Reading the surface of CcdB with a nanobody

An aspartate on a helix of the toxin CcdB, from Azospirillaceae, gave this site its character: a nanobody could meet it with both a charged side chain and its own backbone, right beside a patch of prolines and other nonpolar residues. Every structure and effect described here came from a computer model's assessment of the interface, not from measurement.

The target sequence was: MRHLDVCINPDAAGSPDHPVPYLLVVQGDHVEVATSRVVIPLARLHPGSPVARELTPVVEVAGERLVVMSPLIAGIPVRDIGPAVASLTERHSEIRRAIDVLTGDF

The starting nanobody was: EVQLVESGGGLVQPGRSLTLSCAASGSTDRPPINGWYRQAPGKQRELVAAIYLDLIDYADSVKGRFTISRDNAKNSIYLQMNSLRPEDTALYYCARVGSENIGKVYWGQGTQVTVSS

Backbone model:
């Protein structure tokens, strides 16, 4: 799994109403930690009324609008991250901005 | 180890109001995503309202009629349901995400809301 891969949340498997279908990998590719990755949850808030904010931007994955829940950023075991099914590299600047807002210097 | 207990459901006439409550047991060092979901007979469970910090979202079908709120001192969330309609009849669940595992959802048992004349 690579930087800005959108990975399946295993807890959401078989549960189409799960609030967090995906985990976004935000760990840089040059940071080689074998057992864990830093991720941000992608959450289903509401399909027709997303709130777009710098801290919590709205992205689209497989036709679904999801919120990048930046304040829930965490390092988690690789075994708790499902396979990559998409990438948000086209949204790199928005994701980077959200992390910058979270960390307080901008 | 998070337990969620819903209350406040019941049988009401169309146009009336109900307030649902969801009390969470245990404390958390991390602010969770909280939500209200509902499941009508024969349908998938759907999001009704969600709250995370000051981010609030509603399903279009309830916007303007329902209000989600949070009381951090009581570790509780609420759903104020006004102008209830028969199509609001469902089993209502509260949910929490982002407690001990950021991808894990916890569900309550549900509280029944029935709107009929």
């Amino acid at each position: 799994m690579r930087h800005l891969d959108v990975c399946i949340n295993p807890d959401a498997a078989g549960s189409p109403d799960h609030p967090v279908p995906y985990l976004l990998v935000v760990q840089g590719d040059h940071v080689e930690v074998a057992t864990s990755r830093v991720v941000i949850p992608l959450a289903r808030l509401h399909p027709g009324s997303p709130v777009a904010r710098e801290l919590t931007p709205v992205v689209e994955v497989a036709g679904e609008r999801l919120v990048v829940m930046s304040p829930l950023i965490a390092g988690i075991p690789v075994r708790d991250i499902g396979p990559a099914v998409a990438s948000l590299t086209e949204r790199h600047s928005e994701i980077r901005r959200a992390i910058d807002v979270l960390t307080g210097d901008f | 180890e998070v337990q969620l207990v819903e209350s406040g459901g019941g049988l009401v006439q169309p146009g009336r109001s109900l307030t649902l409550s969801c009390a969470a047991s245990g404390s958390t060092d991390r602010p969770p995503i909280n939500g209200w979901y509902r499941q009508a007979p024969g349908k998938q469970r759907e999001l009704v309202a969600a709250i995370y910090l000051d981010l609030i979202d509603y399903a279009d079908s309830v916007k303007g009629r329902f209000t989600i709120s949070r009381d951090n001192a009581k570790n509780s969330i609420y759903l104020q349901m006004n102008s209830l309609r028969p199509e609001d009849t469902a089993l209502y669940y509260c949910a929490r995400v982002g407690s001990e595992n950021i991808g894990k959802v916890y569900w309550g048992q549900g509280t029944q809301v029935t709107v009929s004349s």

Numbering ran sequentially along each chain, with no antibody scheme. That aspartate, target D11, faced the binder's CDR3 loop. CDR1 and CDR2 covered target M69, P71 and L72, and CDR2 also reached the target loop around H46. Each mutant was built on the best design so far, and its changes were kept only if the prediction improved.

The binder bearing I33V, Y52R and D57E was predicted to engage the target less tightly than the start. In CDR1, I33 had rested against target M69 and L72, whereas the shorter valine only grazed L72. In CDR2, arginine preserved the contact of Y52 with target M69, but glutamate lost the hydrogen bond from D57 to the backbone of target H46. Either loss could have mattered.

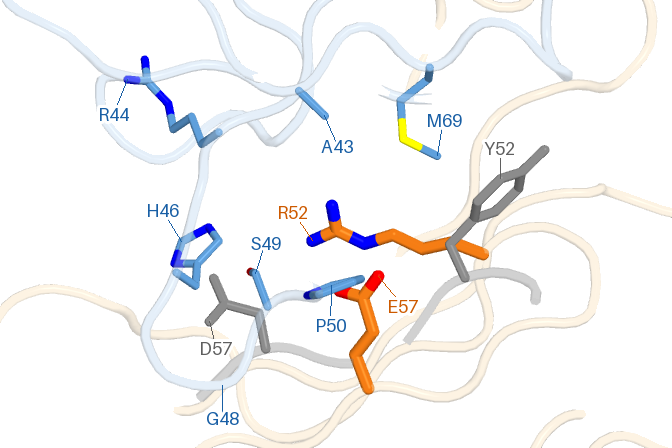
Y52R and D57E near target H46, S49, P50 and M69, with old side chains gray, new ones orange and target residues blue. These views use one predicted model apiece and draw its polar contacts as dashes; the description keeps to bonds found in a majority of the models.

With V105M, in CDR3, the modelled binder gripped the target worse. Like valine, methionine made a backbone hydrogen bond to target D11 and lay against H18 and P19, although binder L55 lost touch with target V51. Perhaps a compact, branched side chain steadied the backbone better, but the local contacts did not explain the decline.

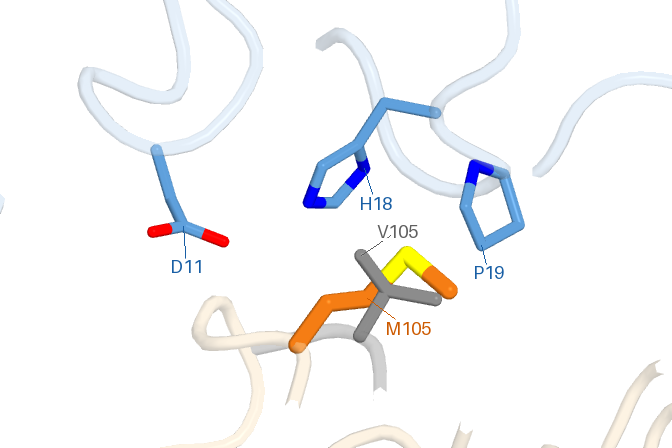
V105M beside target D11, H18 and P19.

For L53D with G103E, the model returned greatly impaired binding. Binder L53 had leaned on target P71, and aspartate found no lasting partner. Glutamate at 103 retained the backbone hydrogen bond to target N9 but brought its negative charge close to target D80. A lost nonpolar contact and a new repulsion were both plausible causes.

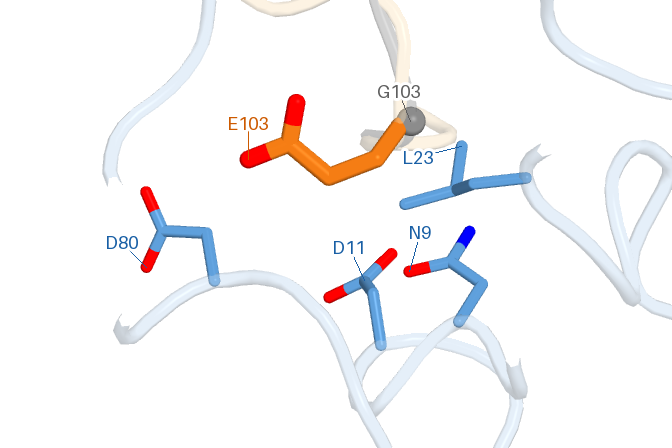
G103E among target N9, D11, L23 and D80.

The V97L and K104N mutant had a far looser predicted grip. In CDR3, V97 had touched target P19, and K104 had formed a salt bridge with target D11, which neutral asparagine could not reproduce. The mutant could not be placed reliably on the target, so its new contacts were unknown.

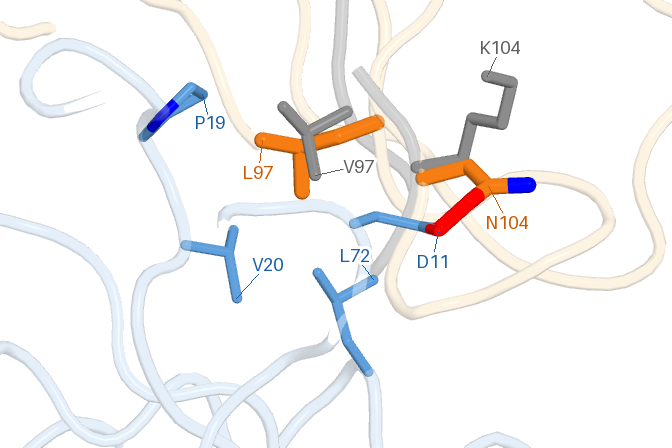
V97L and K104N with target D11, P19, V20 and L72.

The D57T mutant was expected to bind about as well as the start. Threonine still hydrogen bonded to the backbone of target H46 and sat against that residue, though it gave up the contact with target L45. A small polar group seemed sufficient here, even without a charge.

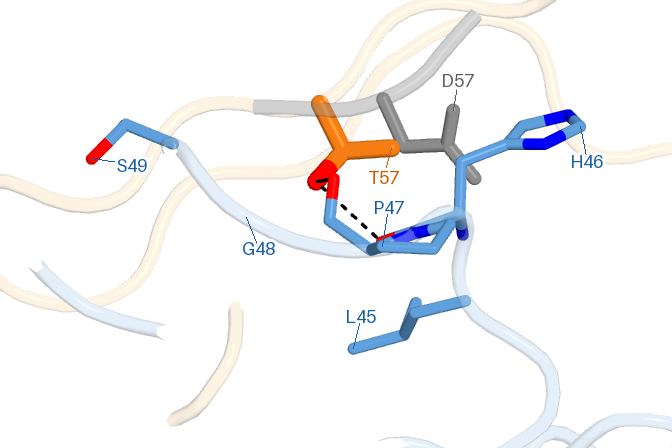
D57T along the target loop from L45 to S49.

Combining Y58K, A59V and I102L was computed to be strongly negative for binding. Binder Y58 and A59 had only brushed target H46, while I102 had nestled against P41 and A74 on the target's strands. That made the reshaped side chain at 102 a natural suspect, but no dependable model of the complex emerged to check the idea.

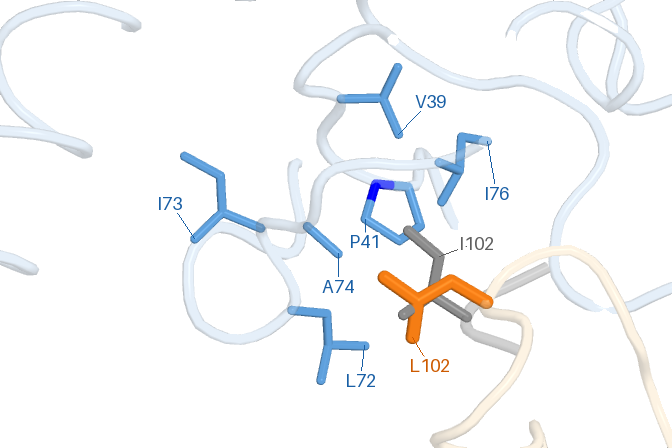
I102L near target V39, P41, A74 and I76.

The binder bearing G103T was predicted to engage the target more tightly than the start. The backbone hydrogen bond to target N9 remained, and where glycine had offered no side chain, threonine now reached L23 on a target strand. It probably filled a little empty space against that nonpolar residue. This mutant became the best design so far.

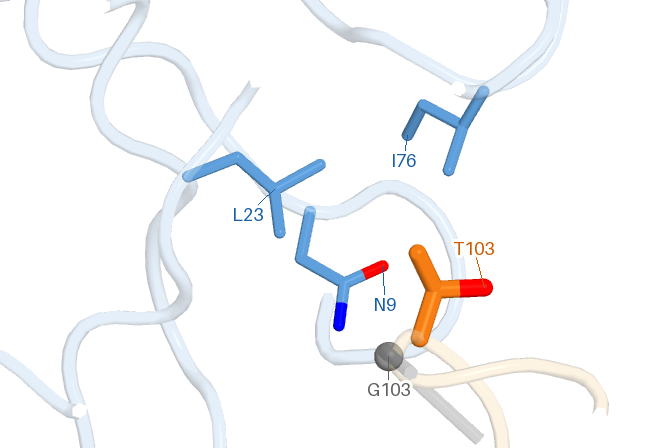
G103T beside target N9, L23 and I76.

With D57I and V97I added, the modelled binder gripped worse. Isoleucine at 97 still met target P19. Isoleucine at 57 touched target L45 but, lacking a polar group, lost the hydrogen bond to the H46 backbone. The whole binder also shifted: its I102 and W107 gained target I76 and P19, respectively, while its P32 left target L72 and its Y52 left target L45 and M69.

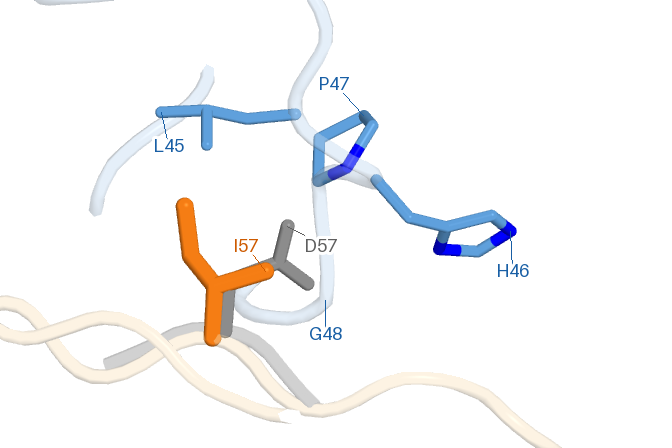
D57I near target L45, H46, P47 and G48, with the old binder laid onto the new pose.

For D57T, now alongside T103, the model indicated essentially unaltered binding. Threonine bonded to the backbone of target L45, where aspartate had bonded to that of H46. The loop apparently offered more than one way to satisfy a small polar side chain. The design kept D57.

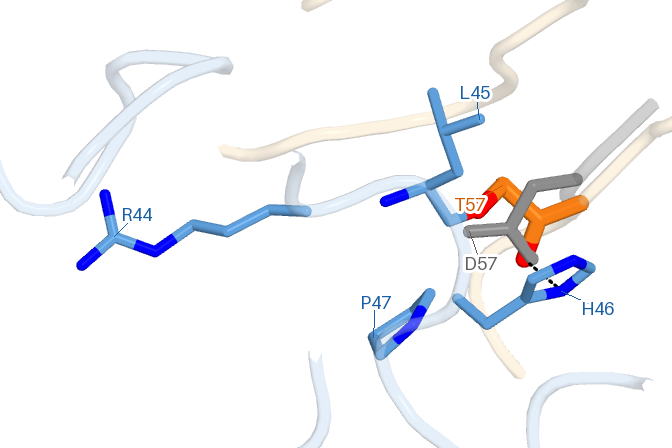
D57T beside target R44, L45, H46 and P47.

The mutant carrying P32K, Y52I and I102L had a much looser predicted hold than the best design so far. Each original residue had covered nonpolar target surface: P32 at L72, Y52 at L45 and M69, and I102 at P41 and A74. Disturbing all three binder loops may have been too much, though the new arrangement was too uncertain to interpret.

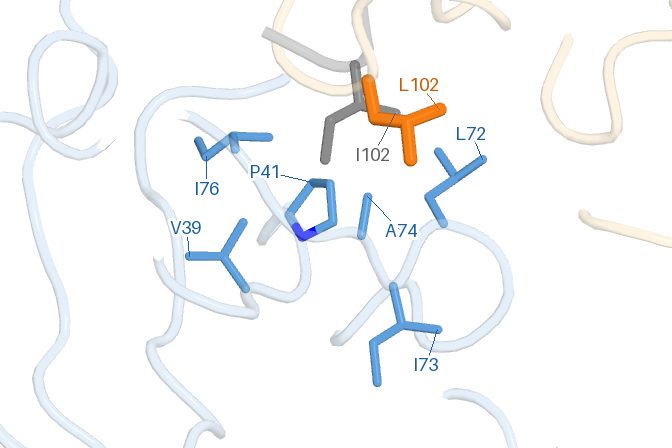
I102L with target P41, L72, A74 and I76.

The L55M, V97I and I102F mutant was expected to bind far less avidly. Methionine at 55 exchanged target R53 for T56 and M69, while the residues at 97 and 102 kept their partners. Elsewhere, binder K104 lost its salt bridge to target D11, and binder P32 and Y52 came away from target L72 and L45. The added bulk may have preserved local contacts at the expense of the wider fit.

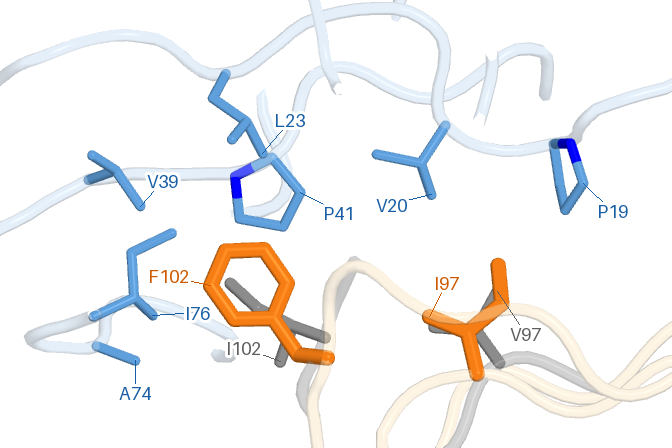
I102F and V97I near target P19, P41 and A74.

The computed effect of T103W on binding was about flat. Tryptophan kept the backbone bond to target N9 and the contact with L23, and spread onto V20, P41 and L72. Its binder neighbor I102, however, lost target P41 and A74. The large ring seemed to gain about as much as it displaced, and T103 stayed.

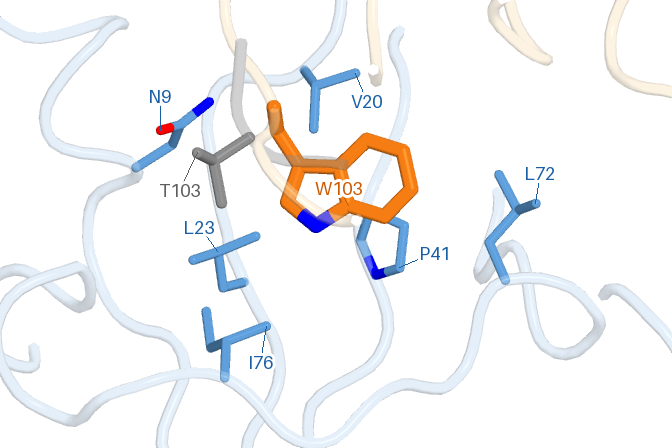
T103W among target N9, V20, L23, P41 and L72.

The binder bearing A50L was predicted to engage the target about as tightly as the best design so far. Alanine at this CDR2 position had no consistent partner, and leucine only skimmed target R44. Binder Y37 gained a hydrogen bond to the backbone of target D17 while binder Y52 lost target L45, possibly an even trade. The change was not kept.

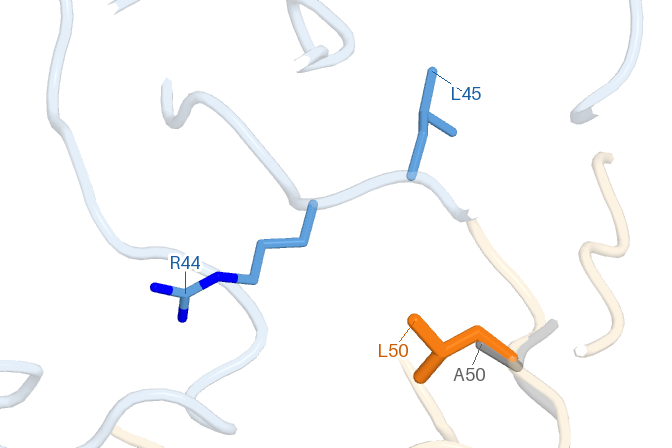
A50L beside target R44 and L45.

With Y52M, D57H and I102F, the modelled grip was worse. Methionine held on to target M69 and swapped L45 for A43. Histidine lay against target H46 without the backbone hydrogen bond, and phenylalanine left target P41 and A74 for L72. Binder V97 also lost target P19, and the salt bridge from K104 to target D11 broke, as it had in the earlier mutant containing F102.

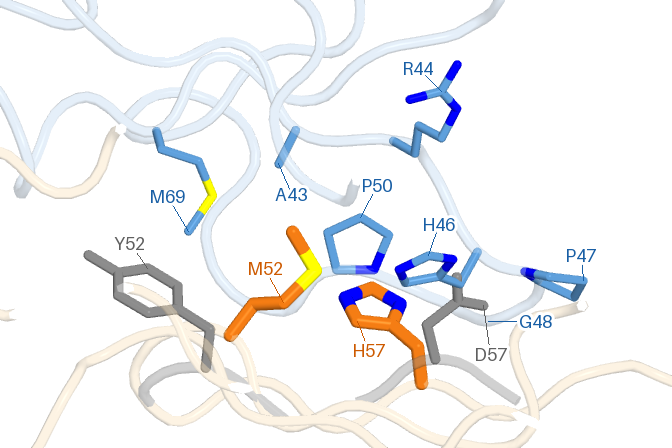
Y52M and D57H near target A43, H46 and M69.

For Y52I, D54L and V97I, the model pointed to impaired binding. Isoleucine at 52 reached target M69 but no longer L45, and leucine at 54 gave up a salt bridge with target R53 for no regular contact. Binder W107 also parted from target D17. New contacts from binder I97 to target V20 and from I102 to target I76 apparently did not compensate.

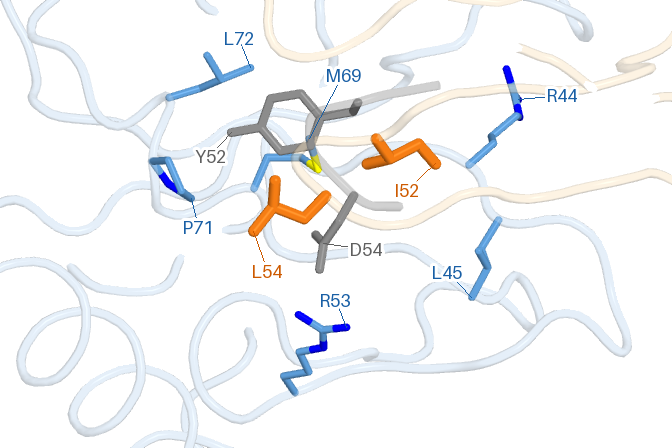
Y52I and D54L with target L45, R53 and M69.

The A50I and I56N mutant had a tighter predicted grip, and both changes were carried forward. Neither CDR2 position made a lasting contact with the target before or after, and binder D57 actually lost its contact with target L45. An effect on the shape of CDR2 was conceivable, but the contacts left this gain unexplained.

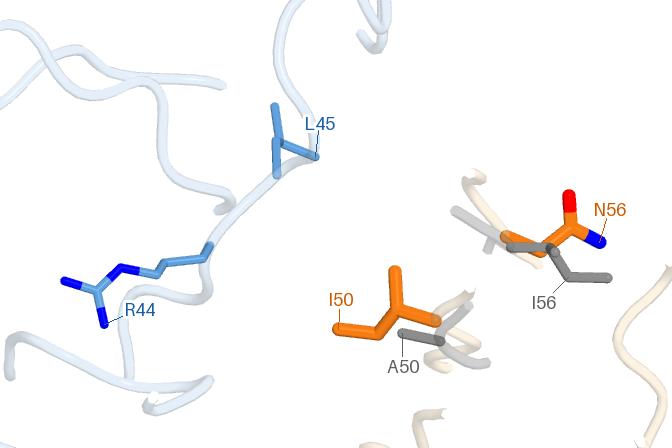
A50I and I56N near target R44 and L45.

The mutant with P31Y, I50A and L55I was expected to bind more avidly still, and it became the best design so far. Position 31, in CDR1, had no steady partner as either proline or tyrosine. The restored alanine at 50 grazed target L45, and position 55 lost its faint touch on target V51 and R53. Again the contacts offered no clear reason, though isoleucine at 50 was evidently dispensable in this combination.

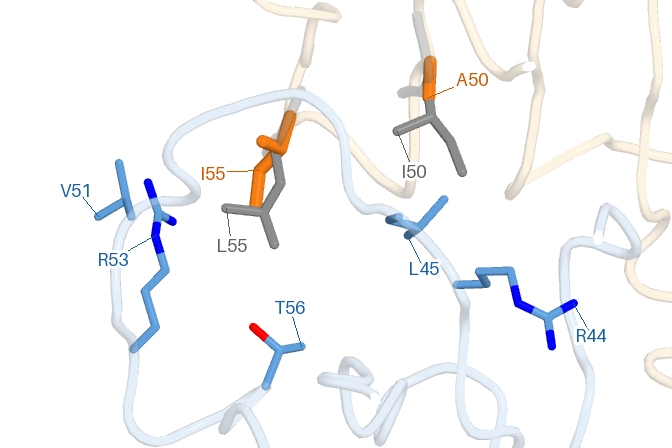
L55I and I50A with target L45, V51, R53 and T56.

Together, A59I, I102Y and T103N were computed to be strongly negative for binding. Isoleucine at 59 just reached target H46, and asparagine at 103 kept threonine's contacts with target N9 and L23. Tyrosine at 102 retained target A74 but traded P41 for I76. The binder shifted, picking up contacts at target T56, V20 and D11 while its P32, Y52 and L53 lost target L72, L45 and M69, respectively. The larger ring may have forced that movement, but it was never tested alone.

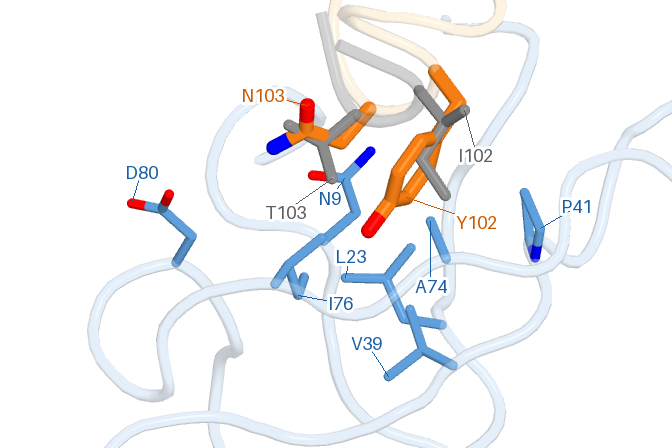
I102Y and T103N among target N9, L23, P41, A74 and I76.

The best design overall therefore carried P31Y, L55I, I56N and G103T. Its interface was modelled with confidence, and its predicted binding was far better than that of the start.

Its sequence was: EVQLVESGGGLVQPGRSLTLSCAASGSTDRYPINGWYRQAPGKQRELVAAIYLDINDYADSVKGRFTISRDNAKNSIYLQMNSLRPEDTALYYCARVGSENITKVYWGQGTQVTVSS

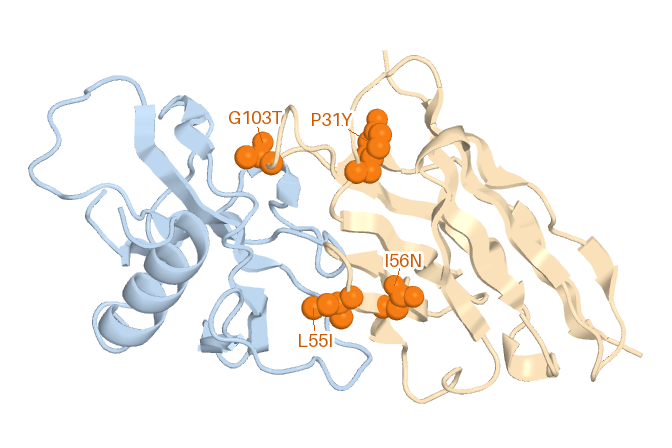
The whole final complex, with the target pale blue, the binder pale orange and the side chains that differ from the start as orange spheres.

So what did this target want from a binder? The predictions favored a closely fitted CDR3, with a positive K104 and the backbone of V105 meeting target D11, and compact nonpolar side chains around them: V97 and V105 over target P19, and I102 against target P41 and A74. At binder position 103 they favored a neutral side chain reaching target L23. Threonine there was the only gain traced to a single change, and tryptophan added nothing further.

The rest of the favored interface covered target L45, V67, M69, P71 and L72 with the nonpolar and aromatic side chains of binder P32, I33, Y52 and L53. Framework residues Y37, R45 and W107 gathered around target D17, with the arginine forming a salt bridge. Binder position 57 suited a short polar residue, aspartate or threonine, able to bond to the target's loop backbone, at G48 in the final design.

The predictions argued against methionine at binder position 105. Less certainly, because these changes came in groups, they also discouraged replacing I102 or Y52, removing the charge at 104, putting a larger or nonpolar residue at 57, and placing an acid near target D80. Extra contacts brought no predicted benefit when they came at the cost of that central fit, and the other accepted changes all lay at positions with little or no direct contact.